# Designing a minibinder for an acyl-CoA N-acyltransferase

The target was an acyl-CoA N-acyltransferase from Dacrymycetaceae, possibly a single domain of it.

Target sequence: MEDSFLSKALLVVVIEVKREYAGLRKWDEDEEKRKDEEKTPQDWARELYAGYAALSPKHPKNRDAEVGITLVVPWWGNGFATEVTEWVLQHAFEQLALHRVSLGYFGNPAARRVYDKCGFVQEGVNRKAFWVDGHWVDEVTMGIIDEEYWAKKRALQP

Starting binder sequence: SPIEYIIEAVFDAEDKDKEERAEIIRKAAAEAFGVDEDDVTVESEEVDEDGNTIITFIIKLKDRKAKLVVKIDKDGRVSFILESLDN

In silico complex, binder last:
């Protein structure tokens, strides 16, 4: 694997829910829901789309990247954010050989719970960094390093 | 967002043949980057050893190029890599 190529590239992974879990999707009152046998492949693709994850290099020399996860509203509340975050970490450390993955979040206790569960460690707070709904909110920064990732992976193996 | 334009194009291309699929994504990439369609070309379309479809686009910008690599795995899951080429 070439470290410099991957450290200069934005990776985006589209999150698609397996058809067997389609029933977990939330539907708006205004949305038209077709019978399964009437759905085209495009109908299924749009229905099962749950968002994307992006892995952005920060300092190529240091083998570090920032992760961002966008989950669309119909799929919230089902643990998918945790599952996707764990997949991204596995890919980052095992396939891309990264040393460090970081993130920032604001105004979202559910996001904090996901990142804690995945092994991220708080590194700082950027005070009043974002304007949200008429007031300033803090950004919390978190990171996980390769030694922590591999230690957790070894501890989960019998 | 530019990411969402590309994702939408992959959805529009779901049931299209090889040439039409690449064309739909190429046009979406041009729109996402704000360039003429003639500035985005298909460099290659291949199937890798694991059965993944790999479509590679070159995007001509003002003073550099970008490479967009779209991967569709055997289960239909999509990922892509966007790289700035300094030439």
């Amino acid at each position: 694997m070439e470290d410099s190529f991957l450290s200069k590239a934005l990776l985006v992974v589209v999150i698609e829910v397996k058809r067997e879990y389609a029933g977990l999707r939330k539907w708006d009152e205004d949305e038209e829901k077709r019978k399964d046998e009437e759905k085209t492949p495009q109908d299924w693709a749009r229905e099962l789309y749950a968002g994307y994850a992006a892995l952005s290099p920060k300092h190529p020399k240091n083998r570090d990247a920032e992760v961002g996860i966008t989950l669309v509203v119909p799929w919230w509340g089902n643990g998918f954010a945790t599952e996707v975050t764990e997949w991204v970490l596995q890919h980052a450390f095992e396939q891309l050989a990264l040393h460090r993955v970081s993130l920032g979040y604001f105004g979202n206790p559910a996001a904090r719970r996901v990142y804690d569960k995945c092994g991220f460690v708080q590194e700082g707070v950027n005070r009043k960094a974002f304007w949200v709904d008429g007031h300033w909110v803090d950004e919390v920064t978190m990171g996980i390093i390769d030694e922590e990732y591999w230690a957790k992976k070894r501890a989960l193996q019998p | 967002s530019p990411i969402e334009y590309i994702i939408e194009a992959v959805f529009d291309a779901e049931d299209k043949d090889k040439e039409e699929r690449a064309e739909i994504i190429r046009k979406a990439a041009a729109e996402a980057f704000g360039v003429d369609e003639d500035d985005v070309t298909v460099e290659s379309e291949e199937v890798d050893e694991d059965g993944n479809t790999i479509i590679t686009f070159i995007i001509k910008l003002k003073d550099r190029k970008a490479k967009l690599v779209v991967k569709i795995d055997k289960d239909g899951r999509v990922s892509f890599i966007l790289e700035s080429l300094d030439n």

Every structure and binding outcome described here was predicted by computer, and none was measured.

## 1. Binder positions 11 and 83

Against the target, p.Phe11Ser with p.Glu83Leu made for a far worse predicted binder than the starting design, which remained the current lead. Phe11, on the binder's first helix, had rested against target Ala45, Arg46 and Tyr49. Glu83, on its fourth strand, had touched target Ala9. The variant could not be placed reliably on the target. Replacing a large ring with small, polar serine probably left a surface uncovered, although either mutation could have been responsible.

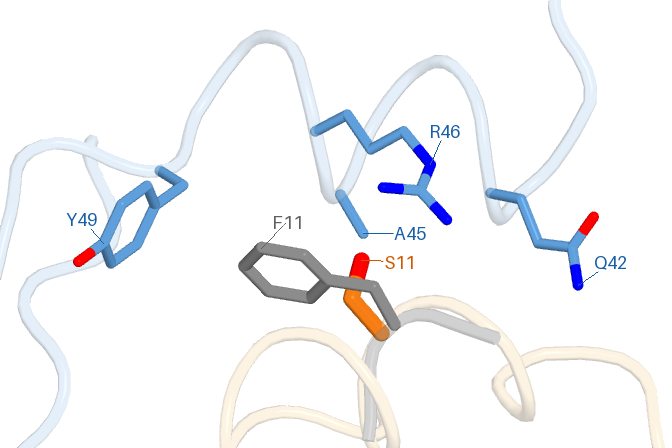
Binder p.Phe11Ser overlaid on the earlier pose near target Ala45, Arg46 and Tyr49, with the old side chain gray, the new one orange and target residues blue. Here and below, any dashes link polar atoms that lie close in one sampled model; some don't hold up in repeat predictions, and the text doesn't count them.

## 2. Binder positions 11 and 79

The predicted affinity conferred by p.Phe11Met with p.Ser79Lys trailed that of the current lead. Methionine kept position 11 hydrophobic but traded a rigid ring for a flexible chain. Lysine put a long, charged group where strand residue Ser79 had met target Val13. With no dependable model of the complex, neither change could be singled out.

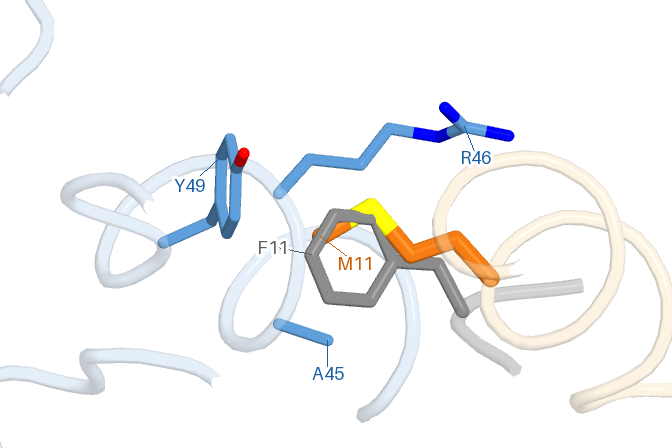
Binder p.Phe11Met beside target Ala45, Arg46 and Tyr49.

## 3. Binder positions 11 and 82

Our model estimated that p.Phe11Tyr with p.Leu82Tyr diminished binding. Leu82 had formed a backbone hydrogen bond with target Leu10, part of the pairing between the binder's fourth strand and a target strand. Tyrosine could in principle keep that bond, but the variant's position was uncertain. Extra bulk at 82 or the added hydroxyl at 11 may have interfered.

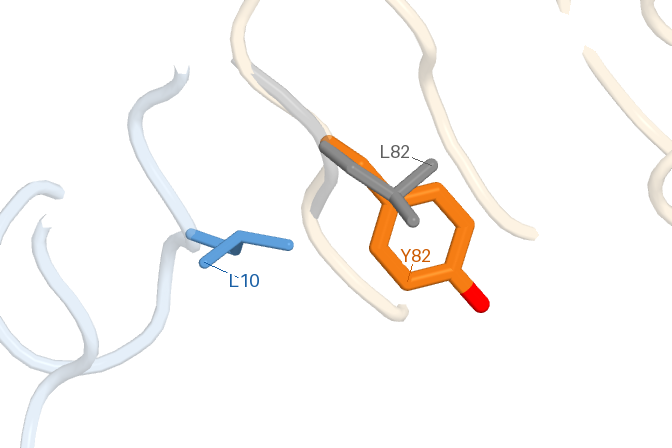
Binder p.Leu82Tyr overlaid on the earlier pose near target Leu10.

## 4. Binder positions 11 and 82

For the binder in complex with the target, p.Phe11Tyr with p.Leu82Gln was predicted to reduce affinity, and again no trustworthy arrangement emerged. Sharing Tyr11 with the previous design cast suspicion on its hydroxyl. However, both designs also removed Leu82, whose loss was an equally possible cause. The starting design remained the current lead.

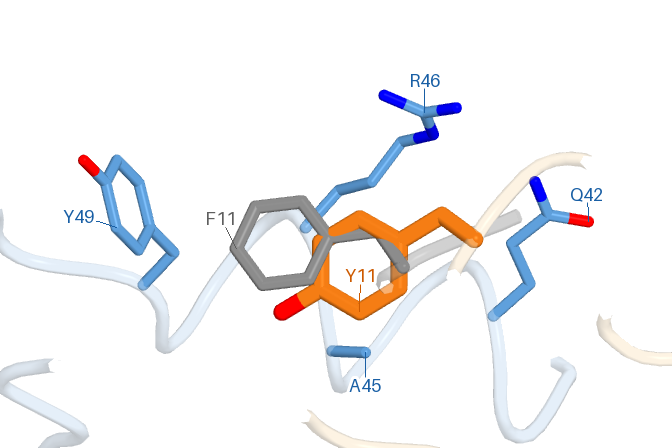
Binder p.Phe11Tyr beside target Gln42, Ala45, Arg46 and Tyr49.

## 5. Binder position 8

Binding-wise, the p.Glu8Phe variant was predicted to be improved, and it became the current lead. On the first helix, Glu8 had formed a salt bridge with target Arg46. Phe8 instead lay against both Arg46 and target Tyr49, while binder Glu4 gained a hydrogen bond and close contact with Tyr49.

An aromatic ring can stack against arginine as well as tyrosine, whereas an exposed salt bridge competes with water. Covering these target residues was apparently worth more than the lost charge pair.

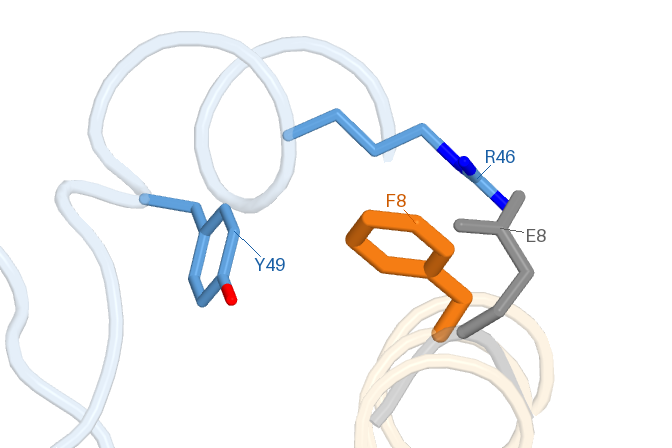
Binder p.Glu8Phe beside target Arg46 and Tyr49.

## 6. Binder position 84

The p.Ser84Glu variant was predicted to engage the target far less strongly than the current lead did, and was set aside. Ser84, on the fourth strand, had made a backbone hydrogen bond with target Lys8. Glutamate might seem a natural neighbor for lysine, yet the complex could no longer be modelled with confidence. The contacts did not explain this loss.

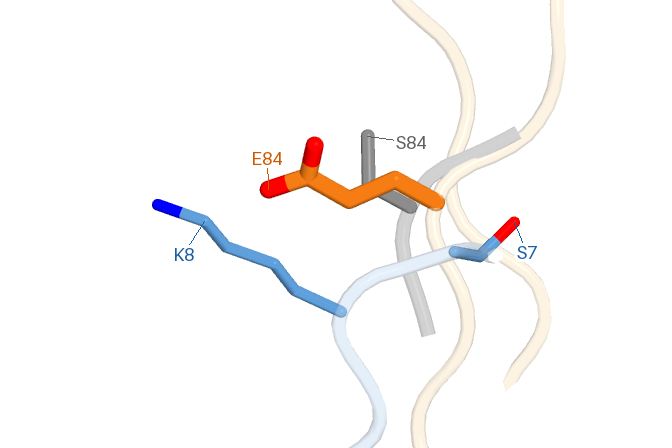
Binder p.Ser84Glu overlaid on the earlier pose near target Ser7 and Lys8.

## 7. Binder positions 3 and 79

Against the target, p.Ile3Leu with p.Ser79Asp made for a far worse predicted binder, with no reliable placement. Ile3, early in the first helix, had nestled against target Val12 and Tyr52, and leucine's different branching may have fitted less well. Alternatively, aspartate, which is charged and poorly suited to strands, may have been unwelcome beside target Val13.

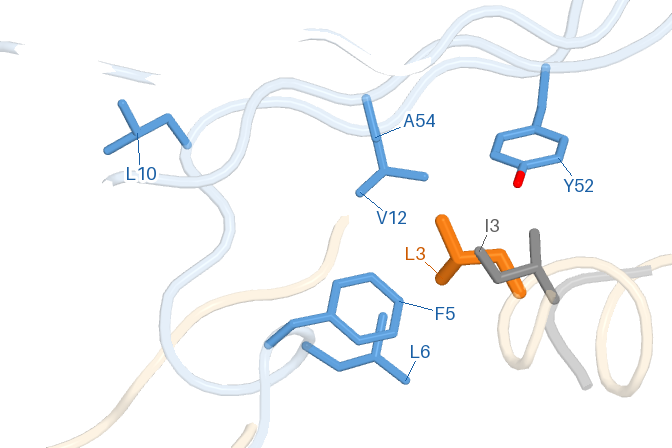
Binder p.Ile3Leu with target residues including Leu10, Val12 and Tyr52.

## 8. Binder positions 11 and 82

The predicted affinity conferred by p.Phe11Glu with p.Leu82Ala fell far below that of the current lead, and the binding mode was unresolved. Although target Arg46 was nearby, a carboxylate was probably a poor substitute for the ring that had also covered target Ala45 and Tyr49. Alanine at 82 removed hydrophobic bulk from the pairing strand, which may have contributed.

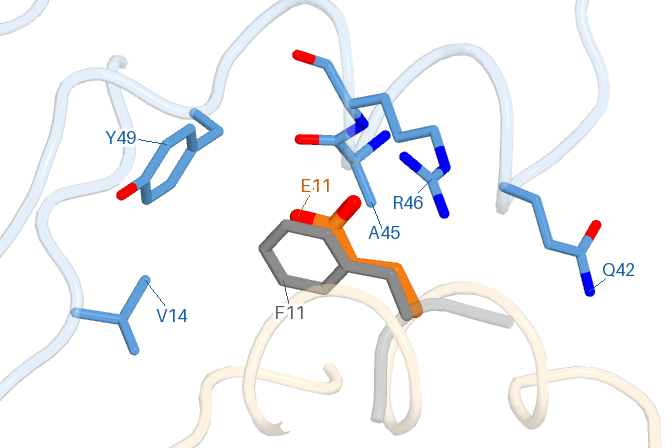
Binder p.Phe11Glu overlaid on the earlier pose near target Ala45, Arg46 and Tyr49.

## 9. Binder positions 4 and 84

Our model estimated that p.Glu4Ser with p.Ser84Asn greatly diminished binding. Helix residue Glu4 had hydrogen-bonded to target Tyr49 and leaned against both it and target Tyr52. Serine was probably too short to do the same. Asparagine also altered the strand position bonded to target Lys8, and no credible complex was obtained. The Phe8 design remained the current lead.

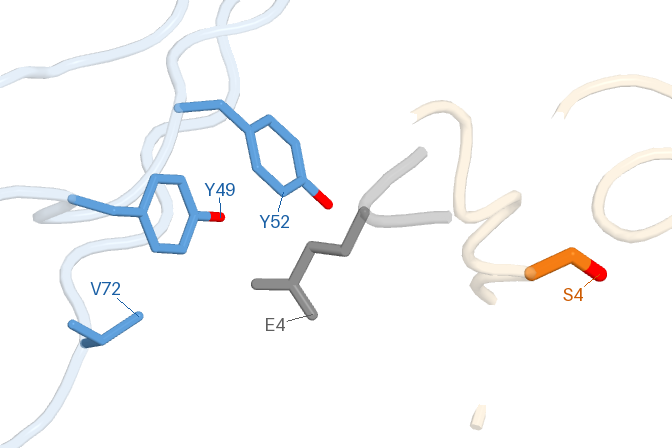
Binder p.Glu4Ser overlaid on the earlier pose near target Tyr49 and Tyr52.

## 10. Binder position 14

In complex with the target, p.Glu14Leu was predicted to be roughly affinity-neutral, and it was not carried forward. Glu14, at the end of the first helix, had only grazed target Pro41, Gln42 and Ala45, and Leu14 merely brushed Ala45. Binder Val78 gained a backbone hydrogen bond to target Glu16 without evident benefit. Leucine presumably found too little surface to bury at this edge.

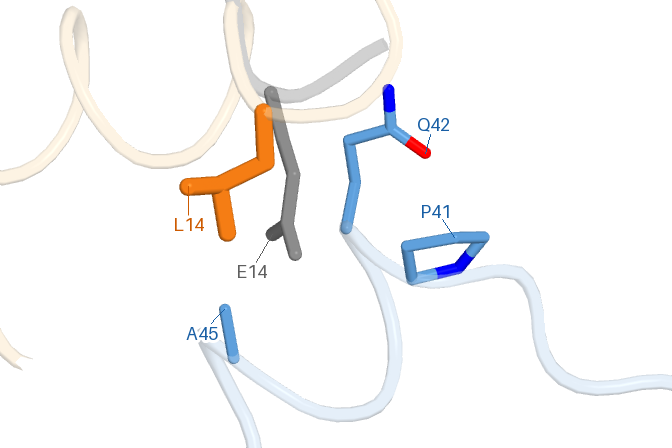
Binder p.Glu14Leu beside target Pro41, Gln42 and Ala45.

## 11. Binder positions 11 and 77

Binding-wise, the variant with p.Phe11Leu and p.Arg77Asn was predicted to be improved, and it became the current lead. Leu11 kept contact with target Ala45 and Tyr49 but not Arg46. On the fourth strand, Arg77 had made no consistent target contact, while Asn77 lightly touched target Glu16. Binder Glu4 lost its close packing against Tyr49.

With Phe8 already covering Arg46, a compact hydrophobic residue may have been enough at 11. The gain belonged to the pair, however, since neither mutation was tried alone.

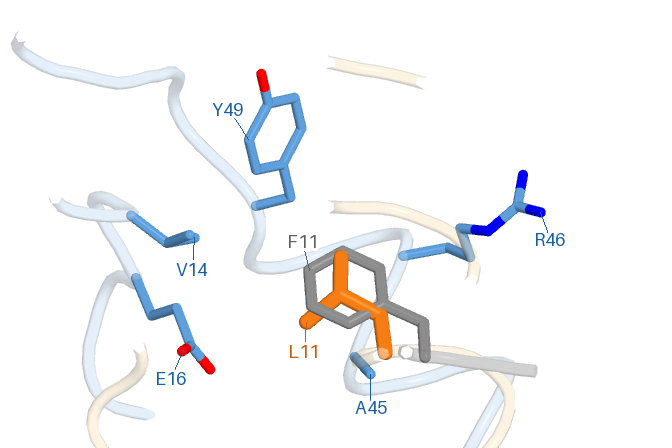
Binder p.Phe11Leu with target residues including Ala45, Arg46 and Tyr49.

## 12. Binder positions 33 and 80

The variant with p.Phe33Ile and p.Phe80Ile was predicted to engage the target far less strongly than the current lead did, and was discarded. Strand residue Phe80 had lain against target Val12 and hydrogen-bonded to its backbone. Ile80 made those interactions with target Val14 instead, as the binder adopted a different pose. Position 33, on the second helix and previously without steady target contact, now met target Leu6 and Ser7.

The strand pairing had apparently slipped out of register. One or both rings may have supported the original arrangement, and the new contacts did not compensate.

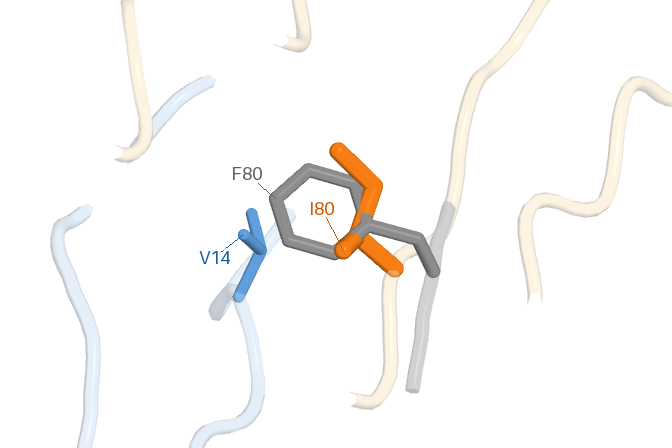
Binder p.Phe80Ile beside target Val14, with the earlier binder overlaid on the variant.

## 13. Binder positions 14 and 84

Against the target, p.Glu14Arg with p.Ser84Glu made for a better predicted binder, which became the current lead. Where Glu14 had skimmed target Pro41 and Ala45, Arg14 formed a salt bridge with target Glu16. Glu84 restored the backbone hydrogen bond to target Lys8, which Ser84 had by then stopped making consistently. Binder Leu11 exchanged target Ala45 for Val14, Asp12 gained a hydrogen bond to target Gln42 involving the backbone, and Asp15 left target Pro41.

Arginine's reach and positive charge offered a plausible explanation, though it was not tested alone. The same p.Ser84Glu had been strongly unfavorable in design 6, so its effect probably depended on the surrounding sequence.

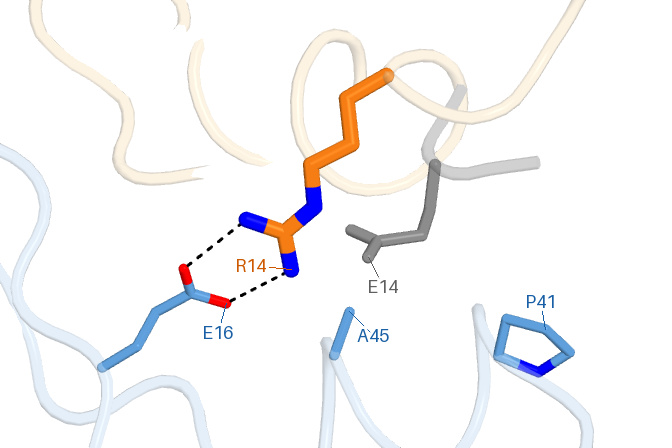
Binder p.Glu14Arg with target Glu16, Pro41 and Ala45.

## 14. Binder positions 12 and 83

The predicted affinity conferred by p.Asp12Gln with p.Glu83Tyr trailed that of the current lead. Helix residue Asp12 had held a salt bridge with target Arg46 and the hydrogen bond to target Gln42. Neutral Gln12 lost both and simply rested against Gln42. Tyr83 touched target Ala9 just as Glu83 had, so the lost polar interactions at 12 were the likelier cause.

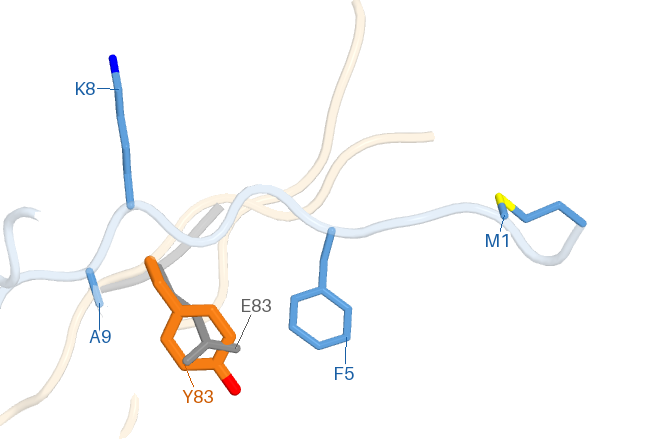
Binder p.Glu83Tyr with target Met1, Phe5, Lys8 and Ala9.

## 15. Binder positions 14 and 83

Our model estimated that p.Arg14Ser with p.Glu83Val diminished binding relative to the current lead. Ser14 gave up the salt bridge to target Glu16 and only grazed target Pro41, while Val83 made faint contact with target Lys8 and Ala9. Binder Leu11 lost target Val14, and a new hydrogen bond from binder Asp15 to target Gln42 did not make up the difference. This supported a role for Arg14 without isolating it.

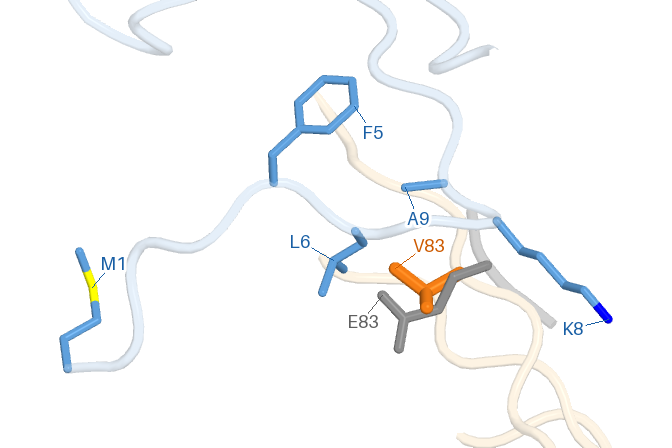
Binder p.Glu83Val with target residues including Lys8 and Ala9.

## 16. Binder position 81

In complex with the target, p.Ile81Pro was predicted to reduce affinity and was not kept. Ile81 had only lightly touched target Ala9, Leu10 and Leu11, and Pro81 still brushed Leu10 and Leu11. The binder nevertheless shifted: its Glu83 left target Ala9, its Ile3 met target Phe5 and Leu6, and its Leu11 met target Glu16. Proline lacks an amide hydrogen and restricts the backbone, so it probably distorted the pairing strand.

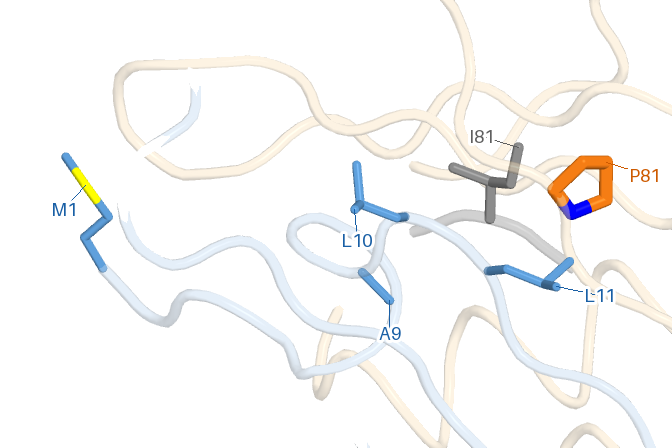
Binder p.Ile81Pro with target Met1, Ala9, Leu10 and Leu11.

## What this target wanted from a binder

The best design was design 13, carrying p.Glu8Phe, p.Phe11Leu, p.Glu14Arg, p.Arg77Asn and p.Ser84Glu. It was predicted to bind far better than the starting design, with a confidently modelled interface.

Final binder sequence: SPIEYIIFAVLDARDKDKEERAEIIRKAAAEAFGVDEDDVTVESEEVDEDGNTIITFIIKLKDRKAKLVVKIDKDGNVSFILEELDN

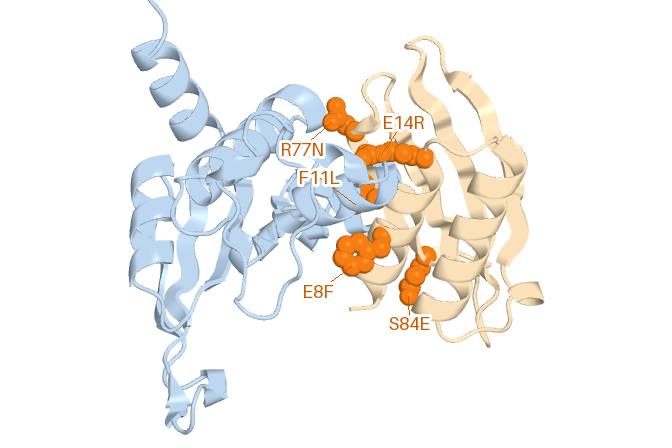
The whole final complex, with the target pale blue, the binder pale orange and side chains that differ from the start shown as orange spheres.

The predictions favored a binder strand held in register, with the backbones of Val78, Phe80, Leu82 and Glu84 bonded to target Val14, Val12, Leu10 and Lys8, respectively. Designs that kept small Ser79, aromatic Phe80 and hydrophobic Leu82 fared best.

On the first helix, they favored hydrophobic side chains at 3, 7, 8 and 11, together covering target Val12, Val14, Tyr49 and Tyr52. The clearest single gain was an aromatic ring at 8, against target Arg46 and Tyr49. Leucine suited position 11, whereas serine, glutamate, tyrosine and even methionine appeared only in weaker predicted designs, always alongside another mutation.

Around this patch, the favored residues were polar and matched to their target partners: binder Glu4 to Tyr49, Asp12 to Arg46, Arg14 to Glu16, and the loop residue Asp86 to Lys8.

The predictions argued against proline at 81 and, less directly because the mutations came in pairs, against a charge at 79, replacing Glu83, or losing the charges at 4, 12 and 14. Position 84 was sensitive to context and would need reassessing in each new background.